# Reshaping a minibinder against an antitoxin SocA-like Panacea domain

The starting design was a helical minibinder of 79 residues. It rested its third helix, with support from its fourth, against a mostly helical patch of an antitoxin SocA-like Panacea domain-containing protein from Pseudomonadota.

Target: MSNKAQDVALYISNHFHYVWESLGFFDLQRLLYLAQGWHLATGKGPLFSDSIGAHRTAPLVIAVKGVVPLQEMLPHPELTPEAEAFLDSFCTTYGIADARAVKEQVDRSDGAWRLTQAIAGEGATVSHDLMRATFRLMLLDHAETSRRMRETQIAAQVMRAEGSNVVAFRLG

Starting binder: MSEIDWRKIALEVLDALLSGSPDSLEAYVALALIKLRKQGTPRAIAAAALIRLMYEKYERGEKIDESEVEEFRSLVKED

Predicted structure:
Amino acid sequence: MSNKAQDVALYISNHFHYVWESLGFFDLQRLLYLAQGWHLATGKGPLFSDSIGAHRTAPLVIAVKGVVPLQEMLPHPELTPEAEAFLDSFCTTYGIADARAVKEQVDRSDGAWRLTQAIAGEGATVSHDLMRATFRLMLLDHAETSRRMRETQIAAQVMRAEGSNVVAFRLG
Amino acid sequence: MSEIDWRKIALEVLDALLSGSPDSLEAYVALALIKLRKQGTPRAIAAAALIRLMYEKYERGEKIDESEVEEFRSLVKED
């Protein structure tokens, strides 16, 4: 069903041990927040059962005691196969970003933890529904931008290639 | 003129989503999103995110959760 945030944190820490120069406590917390939010956006429900609080410095999963990256891999986390597949893709995606880019994405003023903090105060639980909704919006904005770029490029190519062969298309 | 009419529009869109009213629902959602973004407060931004999620679920034929409705109403009712 749902996983424990500590096991998700171990999986993330084991991956980022080899990818980033260092993984700080708040960097790990931001990655946990992003993993939960993107998983909720898939429609499959929460990745982990532990709650996220809207704290001053970052969204914080209190249940996760500091996980310190080691030179060797930490004990194997107990995750569902679906969670492992999701996290493999998630870690690959964020592994090519740096910690600043992750922080900027998490700190958006229209993001779930910032909104929760502003509305309900420091430490308030960030609801799954708000996380799902705000992360879905980020998906839609990204797809819309890409679609507009492709449409503009295609239109330019059609206009150059066909010259005057646009009569039927212009009626629409 | 620019009163708190965004709450009225937001609640009207919610009612339309829950009743399954097909006519002009896309336009009502678009208007609500414009008004909520113009208002720009944290409550309005959160409400905009939830209304978009609920509309996506409506379009896919998915059930809108009672928790989503309750959270939306809470955001809209308080100043």

Along helix 3, the binder's Pro42, Arg43 and Ile45 lay against the target's Asp110, Leu115, Ala118 and Ile119. The binder's Ala49, Leu50, Arg52, Leu53 and Glu56 followed the target helix spanning Asp129 to Leu137, while helix 4 made polar contacts around its beginning.

All structures and outcomes here came from computation, not measurement. Each mutant was built on the best design so far and compared with it, and every swap was in the binder.

## p.Arg43Leu + p.Ala46Trp

This mutant's predicted hold on the target was weaker. In helix 3, Arg43 had leaned on the target's Ile119, while Ala46 grazed Leu115, Ile119 and Leu130. The mutant could not be placed reliably. Tryptophan may have crowded the interface, but either swap could have been responsible.

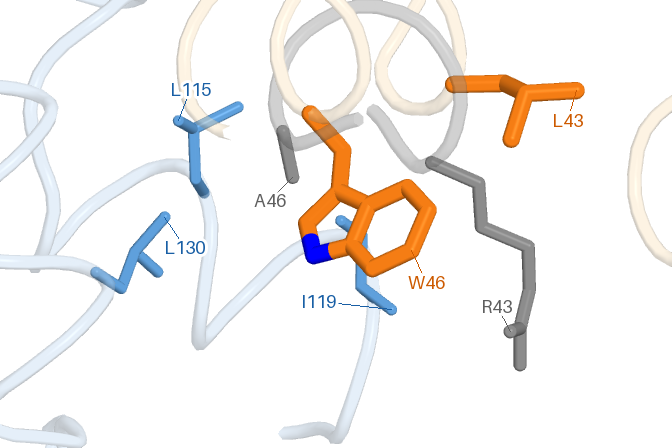
The p.Arg43Leu + p.Ala46Trp swaps near Leu115, Ile119 and Leu130, with old side chains gray, new ones orange and target residues blue. Here and below, any dashes link polar atoms that lie close in one sampled model; a bond that most other predictions lack is treated as absent in the text.

## p.Glu71Gln

The model estimated that this swap diminished binding. Glu71, in helix 4, had hydrogen-bonded to the target's Ser127 while close to the like-charged Asp129. Glutamine removed that charge, yet no dependable pose emerged. The carboxylate's value as a hydrogen-bond acceptor may have outweighed the repulsion.

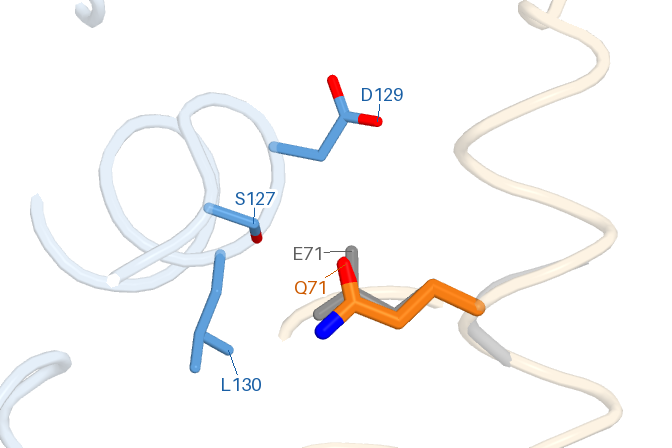
The p.Glu71Gln swap, overlaid on the earlier pose beside the target's Ser127, Asp129 and Leu130.

## p.Leu75Ile

Following this swap, the modelled complex was about equally stable. Leu75, in helix 4, had only brushed the target's Ile119, and isoleucine made no consistent contact. So marginal a touch apparently mattered little, and leucine stayed.

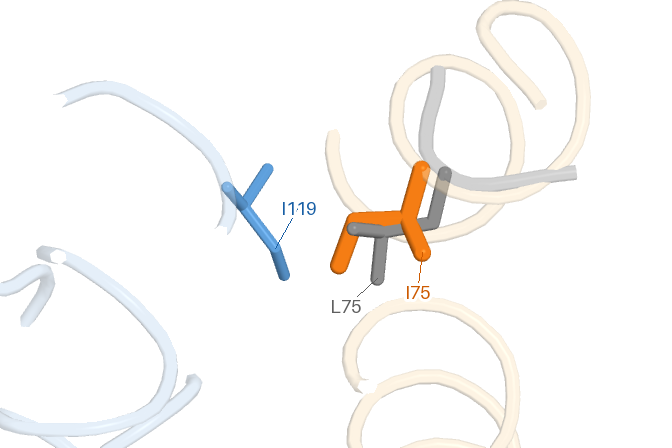
The p.Leu75Ile swap near the target's Ile119.

## p.Arg43Trp

Predicted binding decreased. Arginine's long, flexible stem had lain against the target's Ile119, whereas the tryptophan mutant's placement was uncertain. A rigid ring may have fitted this spot poorly.

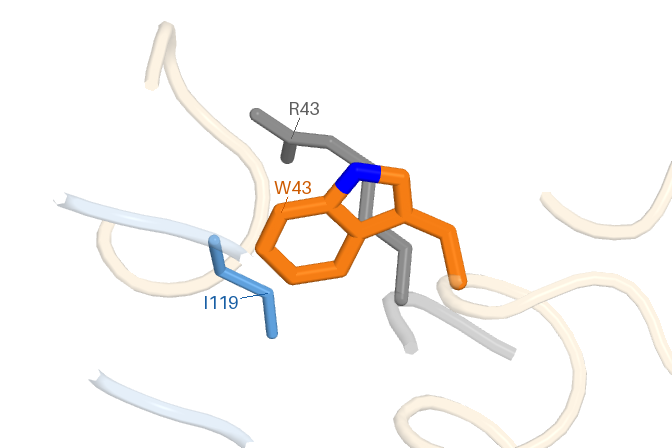
The p.Arg43Trp swap, overlaid on the earlier pose beside the target's Ile119.

## p.Arg43Leu

With leucine alone, the computed grip was again weaker, and no trustworthy pose replaced the one with Arg43 on the target's Ile119. Both hydrophobic replacements had now lost ground, suggesting that arginine's reach or charge mattered. The earlier p.Ala46Trp swap therefore could not be blamed separately.

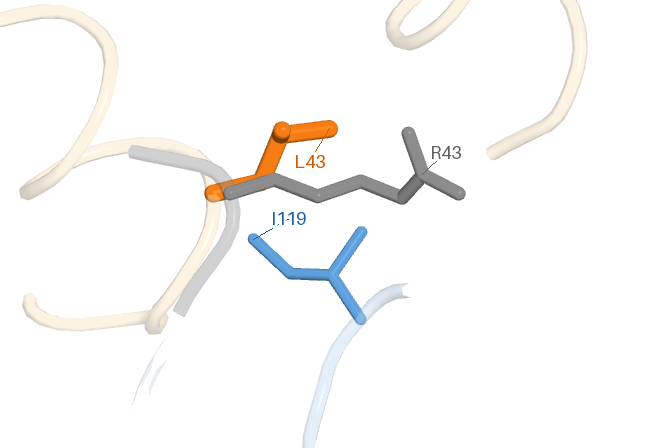
The p.Arg43Leu swap, overlaid on the earlier pose beside the target's Ile119.

## p.Ala49Phe + p.Leu75Val

These swaps were estimated to reduce binding. Ala49, midway along helix 3, had nestled against the target's Ala133, and Leu75 had skimmed Ile119. The mutant's position was unresolved. Facing alanines suggest little room for a ring, although valine's effect was not separated. The starting design remained the best so far.

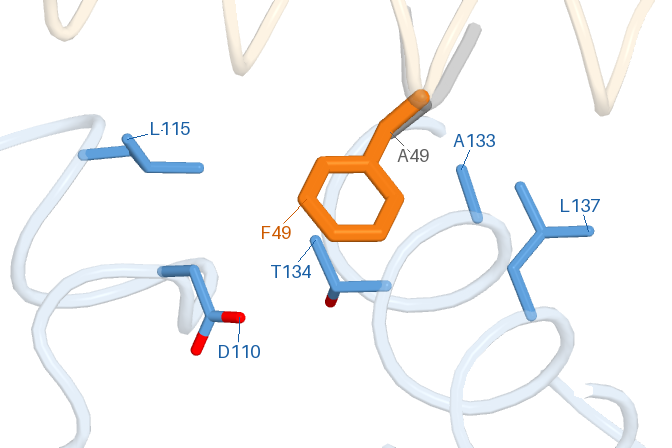
The p.Ala49Phe swap amid the target's Asp110, Leu115, Ala133, Thr134 and Leu137.

## p.Arg52Tyr

After this swap, the predicted complex was far more stable. Arg52, in helix 3, had touched the target's Leu137, while tyrosine spread across Arg136, Leu137 and Leu140. Its ring plausibly suited the leucines and arginine stem better than another positive side chain did.

The binder's Arg37, in helix 2, also gained contact with the target's Leu137 and a salt bridge to Asp141, although the binder's Lys57 now sat near the like-charged Arg132. Tyr52 was carried forward.

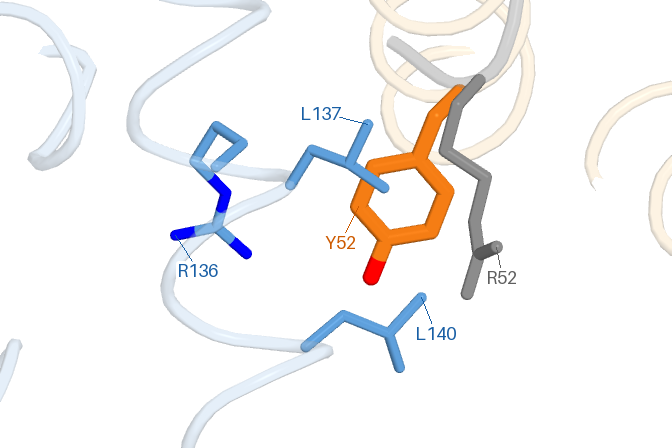
The p.Arg52Tyr swap beside the target's Arg136, Leu137 and Leu140.

## p.Arg37Leu + p.Lys57Arg

Computed binding fell sharply. Arg37 had met the target's Leu137 and Asp141, and Lys57, in helix 3, had lain near Arg132. No credible pose remained. Leucine could not form the salt bridge and arginine preserved the like-charge pairing, but their individual costs were unknown.

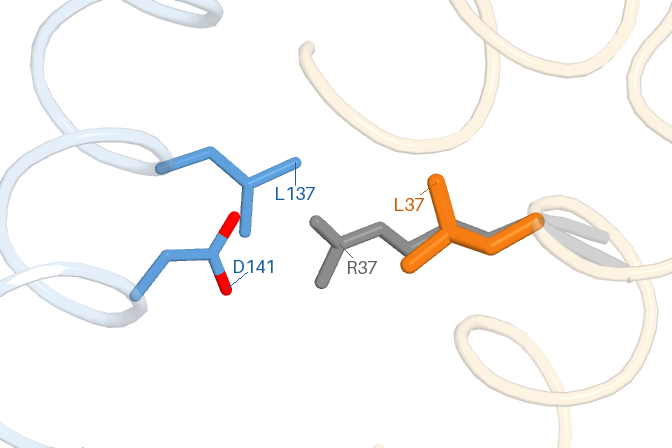
The p.Arg37Leu swap, overlaid on the earlier pose beside the target's Leu137 and Asp141.

## p.Glu56Ala + p.Glu71Gln

This mutant's expected hold was far weaker. Glu56, in helix 3, had rested against the target's Arg136 and formed a salt bridge with it, while Glu71 bonded to Ser127. Without these carboxylates, the binder could not be positioned with confidence. Since p.Glu71Gln had already been unfavorable alone, Glu56's share was unclear.

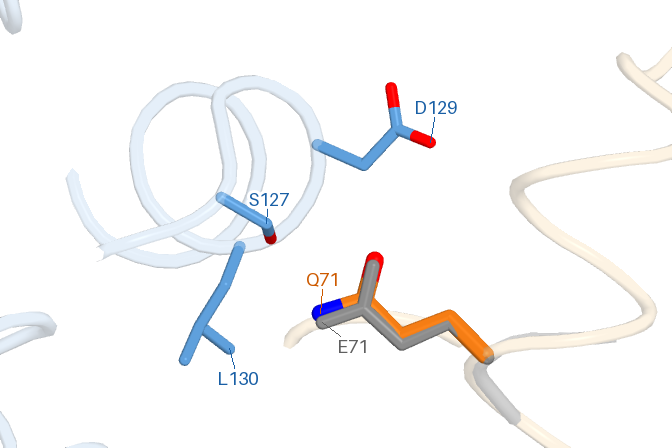
The p.Glu71Gln swap, overlaid on the earlier pose near the target's Ser127, Asp129 and Leu130.

## p.Leu53Tyr

The model estimated a large loss of binding. Leu53, in helix 3, had fitted against the target's Arg132 and Ala133. Tyrosine kept those contacts, hydrogen-bonded to Arg132 and reached Arg136, but the pose shifted. The binder's Arg37 left Leu137, Tyr52 left Arg136, and Lys57 moved away from Arg132. The larger ring apparently won local contacts at the expense of the overall fit.

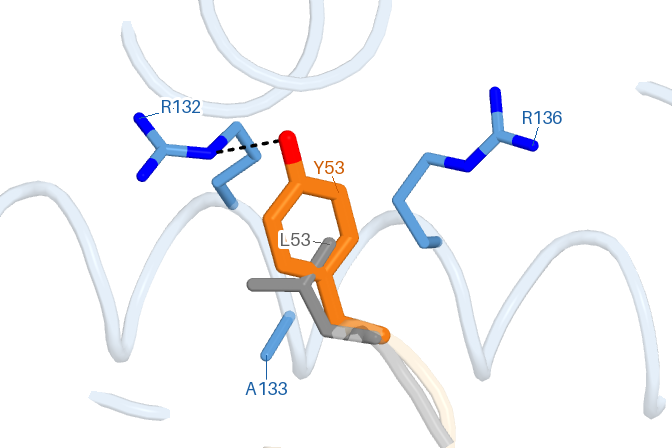
The p.Leu53Tyr swap near the target's Arg132, Ala133 and Arg136, with the old binder overlaid on the new pose.

## p.Leu53Tyr + p.Glu68Ala

Following these swaps, the modelled complex was far less stable. Tyr53 again bonded to the target's Arg132. In helix 4, Ala68 kept glutamate's contact with the target's Asp129, shed its like charge and made a backbone hydrogen bond there. Nevertheless, the pose moved and the same neighboring contacts disappeared, so removing the repulsion did not appear to offset the tyrosine.

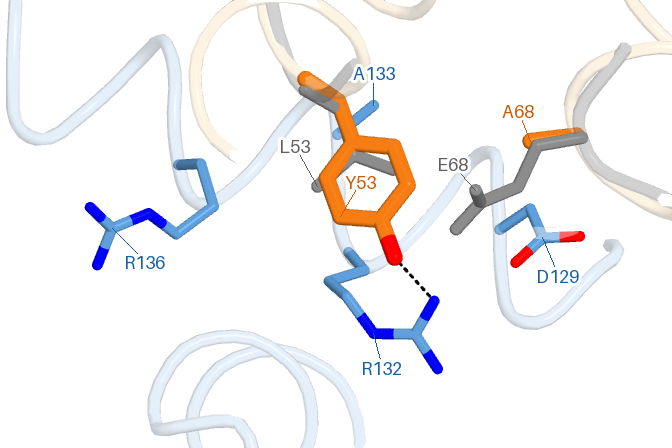
The p.Leu53Tyr + p.Glu68Ala swaps near the target's Asp129, Arg132, Ala133 and Arg136.

## p.Leu17Ile + p.Ile45Leu

Predicted binding increased. Position 17, in helix 1, had no lasting target contact before or after, and Leu45 met the target's Asp110 and Leu115 just as isoleucine had. The contacts did not explain the gain. Leucine's greater helix preference might have helped at position 45, but neither swap was tested alone. Both were carried forward alongside Tyr52.

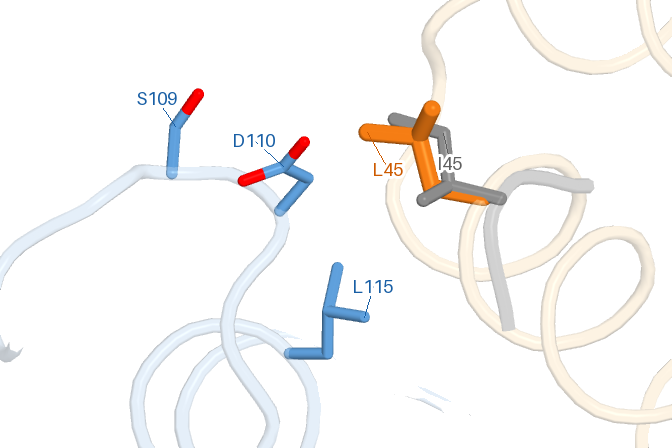
The p.Ile45Leu swap beside the target's Ser109, Asp110 and Leu115.

## p.Lys38Leu

In this mutant, the computed hold was much weaker. Neither lysine nor leucine at this helix 2 position touched the target consistently, so the contacts offered no explanation.

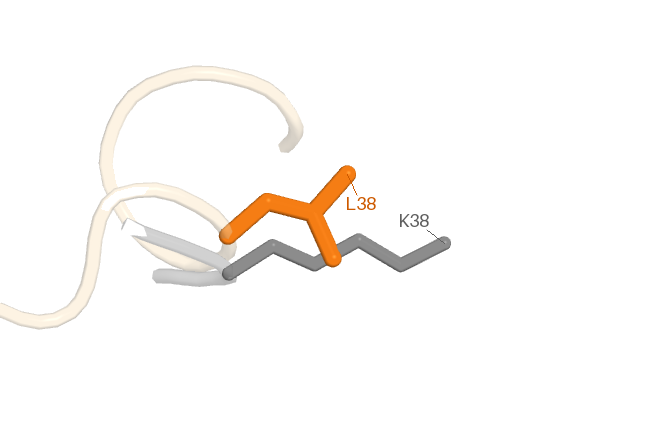
The p.Lys38Leu swap, with no target residue close enough to be drawn.

## p.Tyr52Phe + p.Glu68Asp

These swaps were estimated to diminish binding greatly. Phe52 retained tyrosine's contacts with the target's Arg136, Leu137 and Leu140. In this background, Glu68 had packed against Asp129 and formed a salt bridge with Arg132; the shorter aspartate lost both while staying near Asp129's negative charge. The binder's Arg60 also approached the like-charged Arg132. These changes pointed toward position 68, although tyrosine's missing hydroxyl could also have mattered.

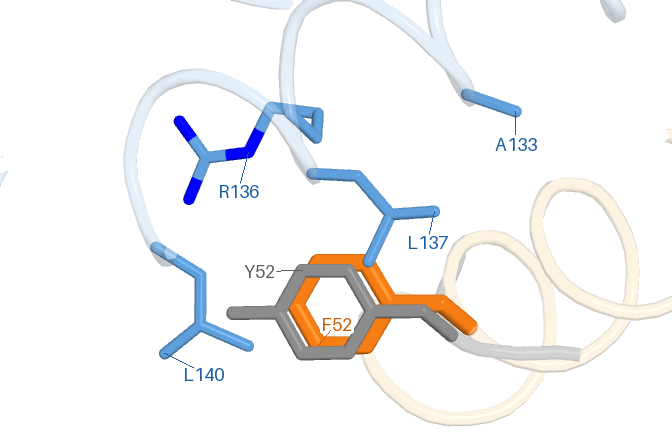
The p.Tyr52Phe swap beside the target's Ala133, Arg136, Leu137 and Leu140.

## p.Leu45Gln + p.Glu68Asp

With these swaps, the predicted complex was much less stable. Leu45 had covered the target's Asp110 and Leu115, and Glu68 had paired with Arg132, but the mutant found no convincing pose. A polar amide against Leu115, a shortened acid, or both could have been responsible.

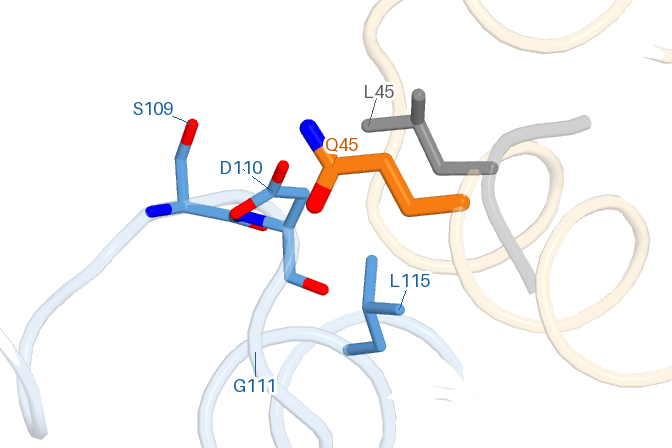
The p.Leu45Gln swap, overlaid on the earlier pose near the target's Ser109, Asp110, Gly111 and Leu115.

## p.Leu50Phe + p.Glu71Asp

Modelled binding declined. In helix 3, Phe50 added the target's Leu130 to leucine's contacts with Asp129 and Ala133. Asp71 lost the hydrogen bond to Ser127 but remained near Asp129. Elsewhere, the binder's Arg37 gained a salt bridge to Asp110, and Glu56 stopped packing against Arg136. The losses may have outweighed the gains, though neither swap was isolated.

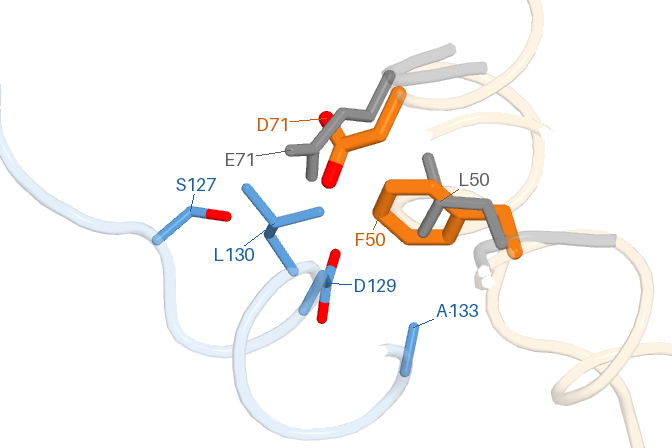
The p.Leu50Phe + p.Glu71Asp swaps near the target's Ser127, Asp129, Leu130 and Ala133.

## The resulting design

The best design overall carried p.Leu17Ile + p.Ile45Leu + p.Arg52Tyr. It was predicted to bind far better than the start, with a confidently modelled interface.

Final binder: MSEIDWRKIALEVLDAILSGSPDSLEAYVALALIKLRKQGTPRALAAAALIYLMYEKYERGEKIDESEVEEFRSLVKED

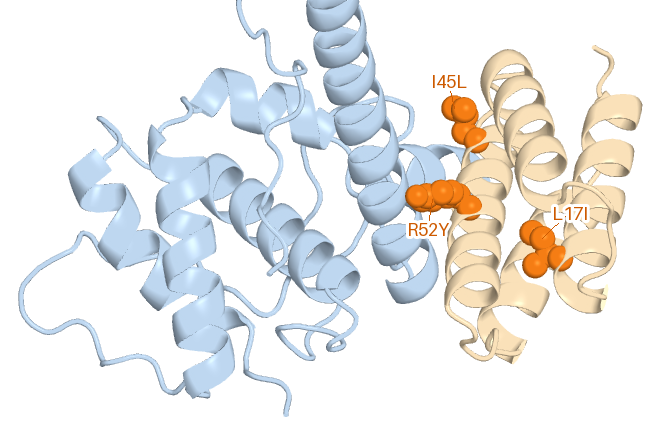
The whole final complex, with the target pale blue, the binder pale orange and side chains differing from the start as orange spheres.

## What this target wants

The predictions favored a closely fitting helix 3. The clearest gain came from tyrosine at binder position 52, covering the target's Arg136, Leu137 and Leu140. The preferred design also kept small Ala49 and aliphatic Leu50 and Leu53 around the target's Ala133, Leu45 against Leu115, and Pro42 and Arg43 against Ile119.

Around this core, the predictions favored keeping long charged side chains: the binder's Arg37 for the target's Asp141, Glu56 for Arg136, Glu68 for Arg132 and Glu71 for Ser127. Of these, only Glu71 was changed alone.

They argued against tyrosine at binder position 53, glutamine at 71, leucine or tryptophan at 43, and leucine at 38. Less certainly, because these swaps came in pairs, they discouraged rings at 46, 49 and 50, glutamine at 45, and shorter acids at 68 and 71.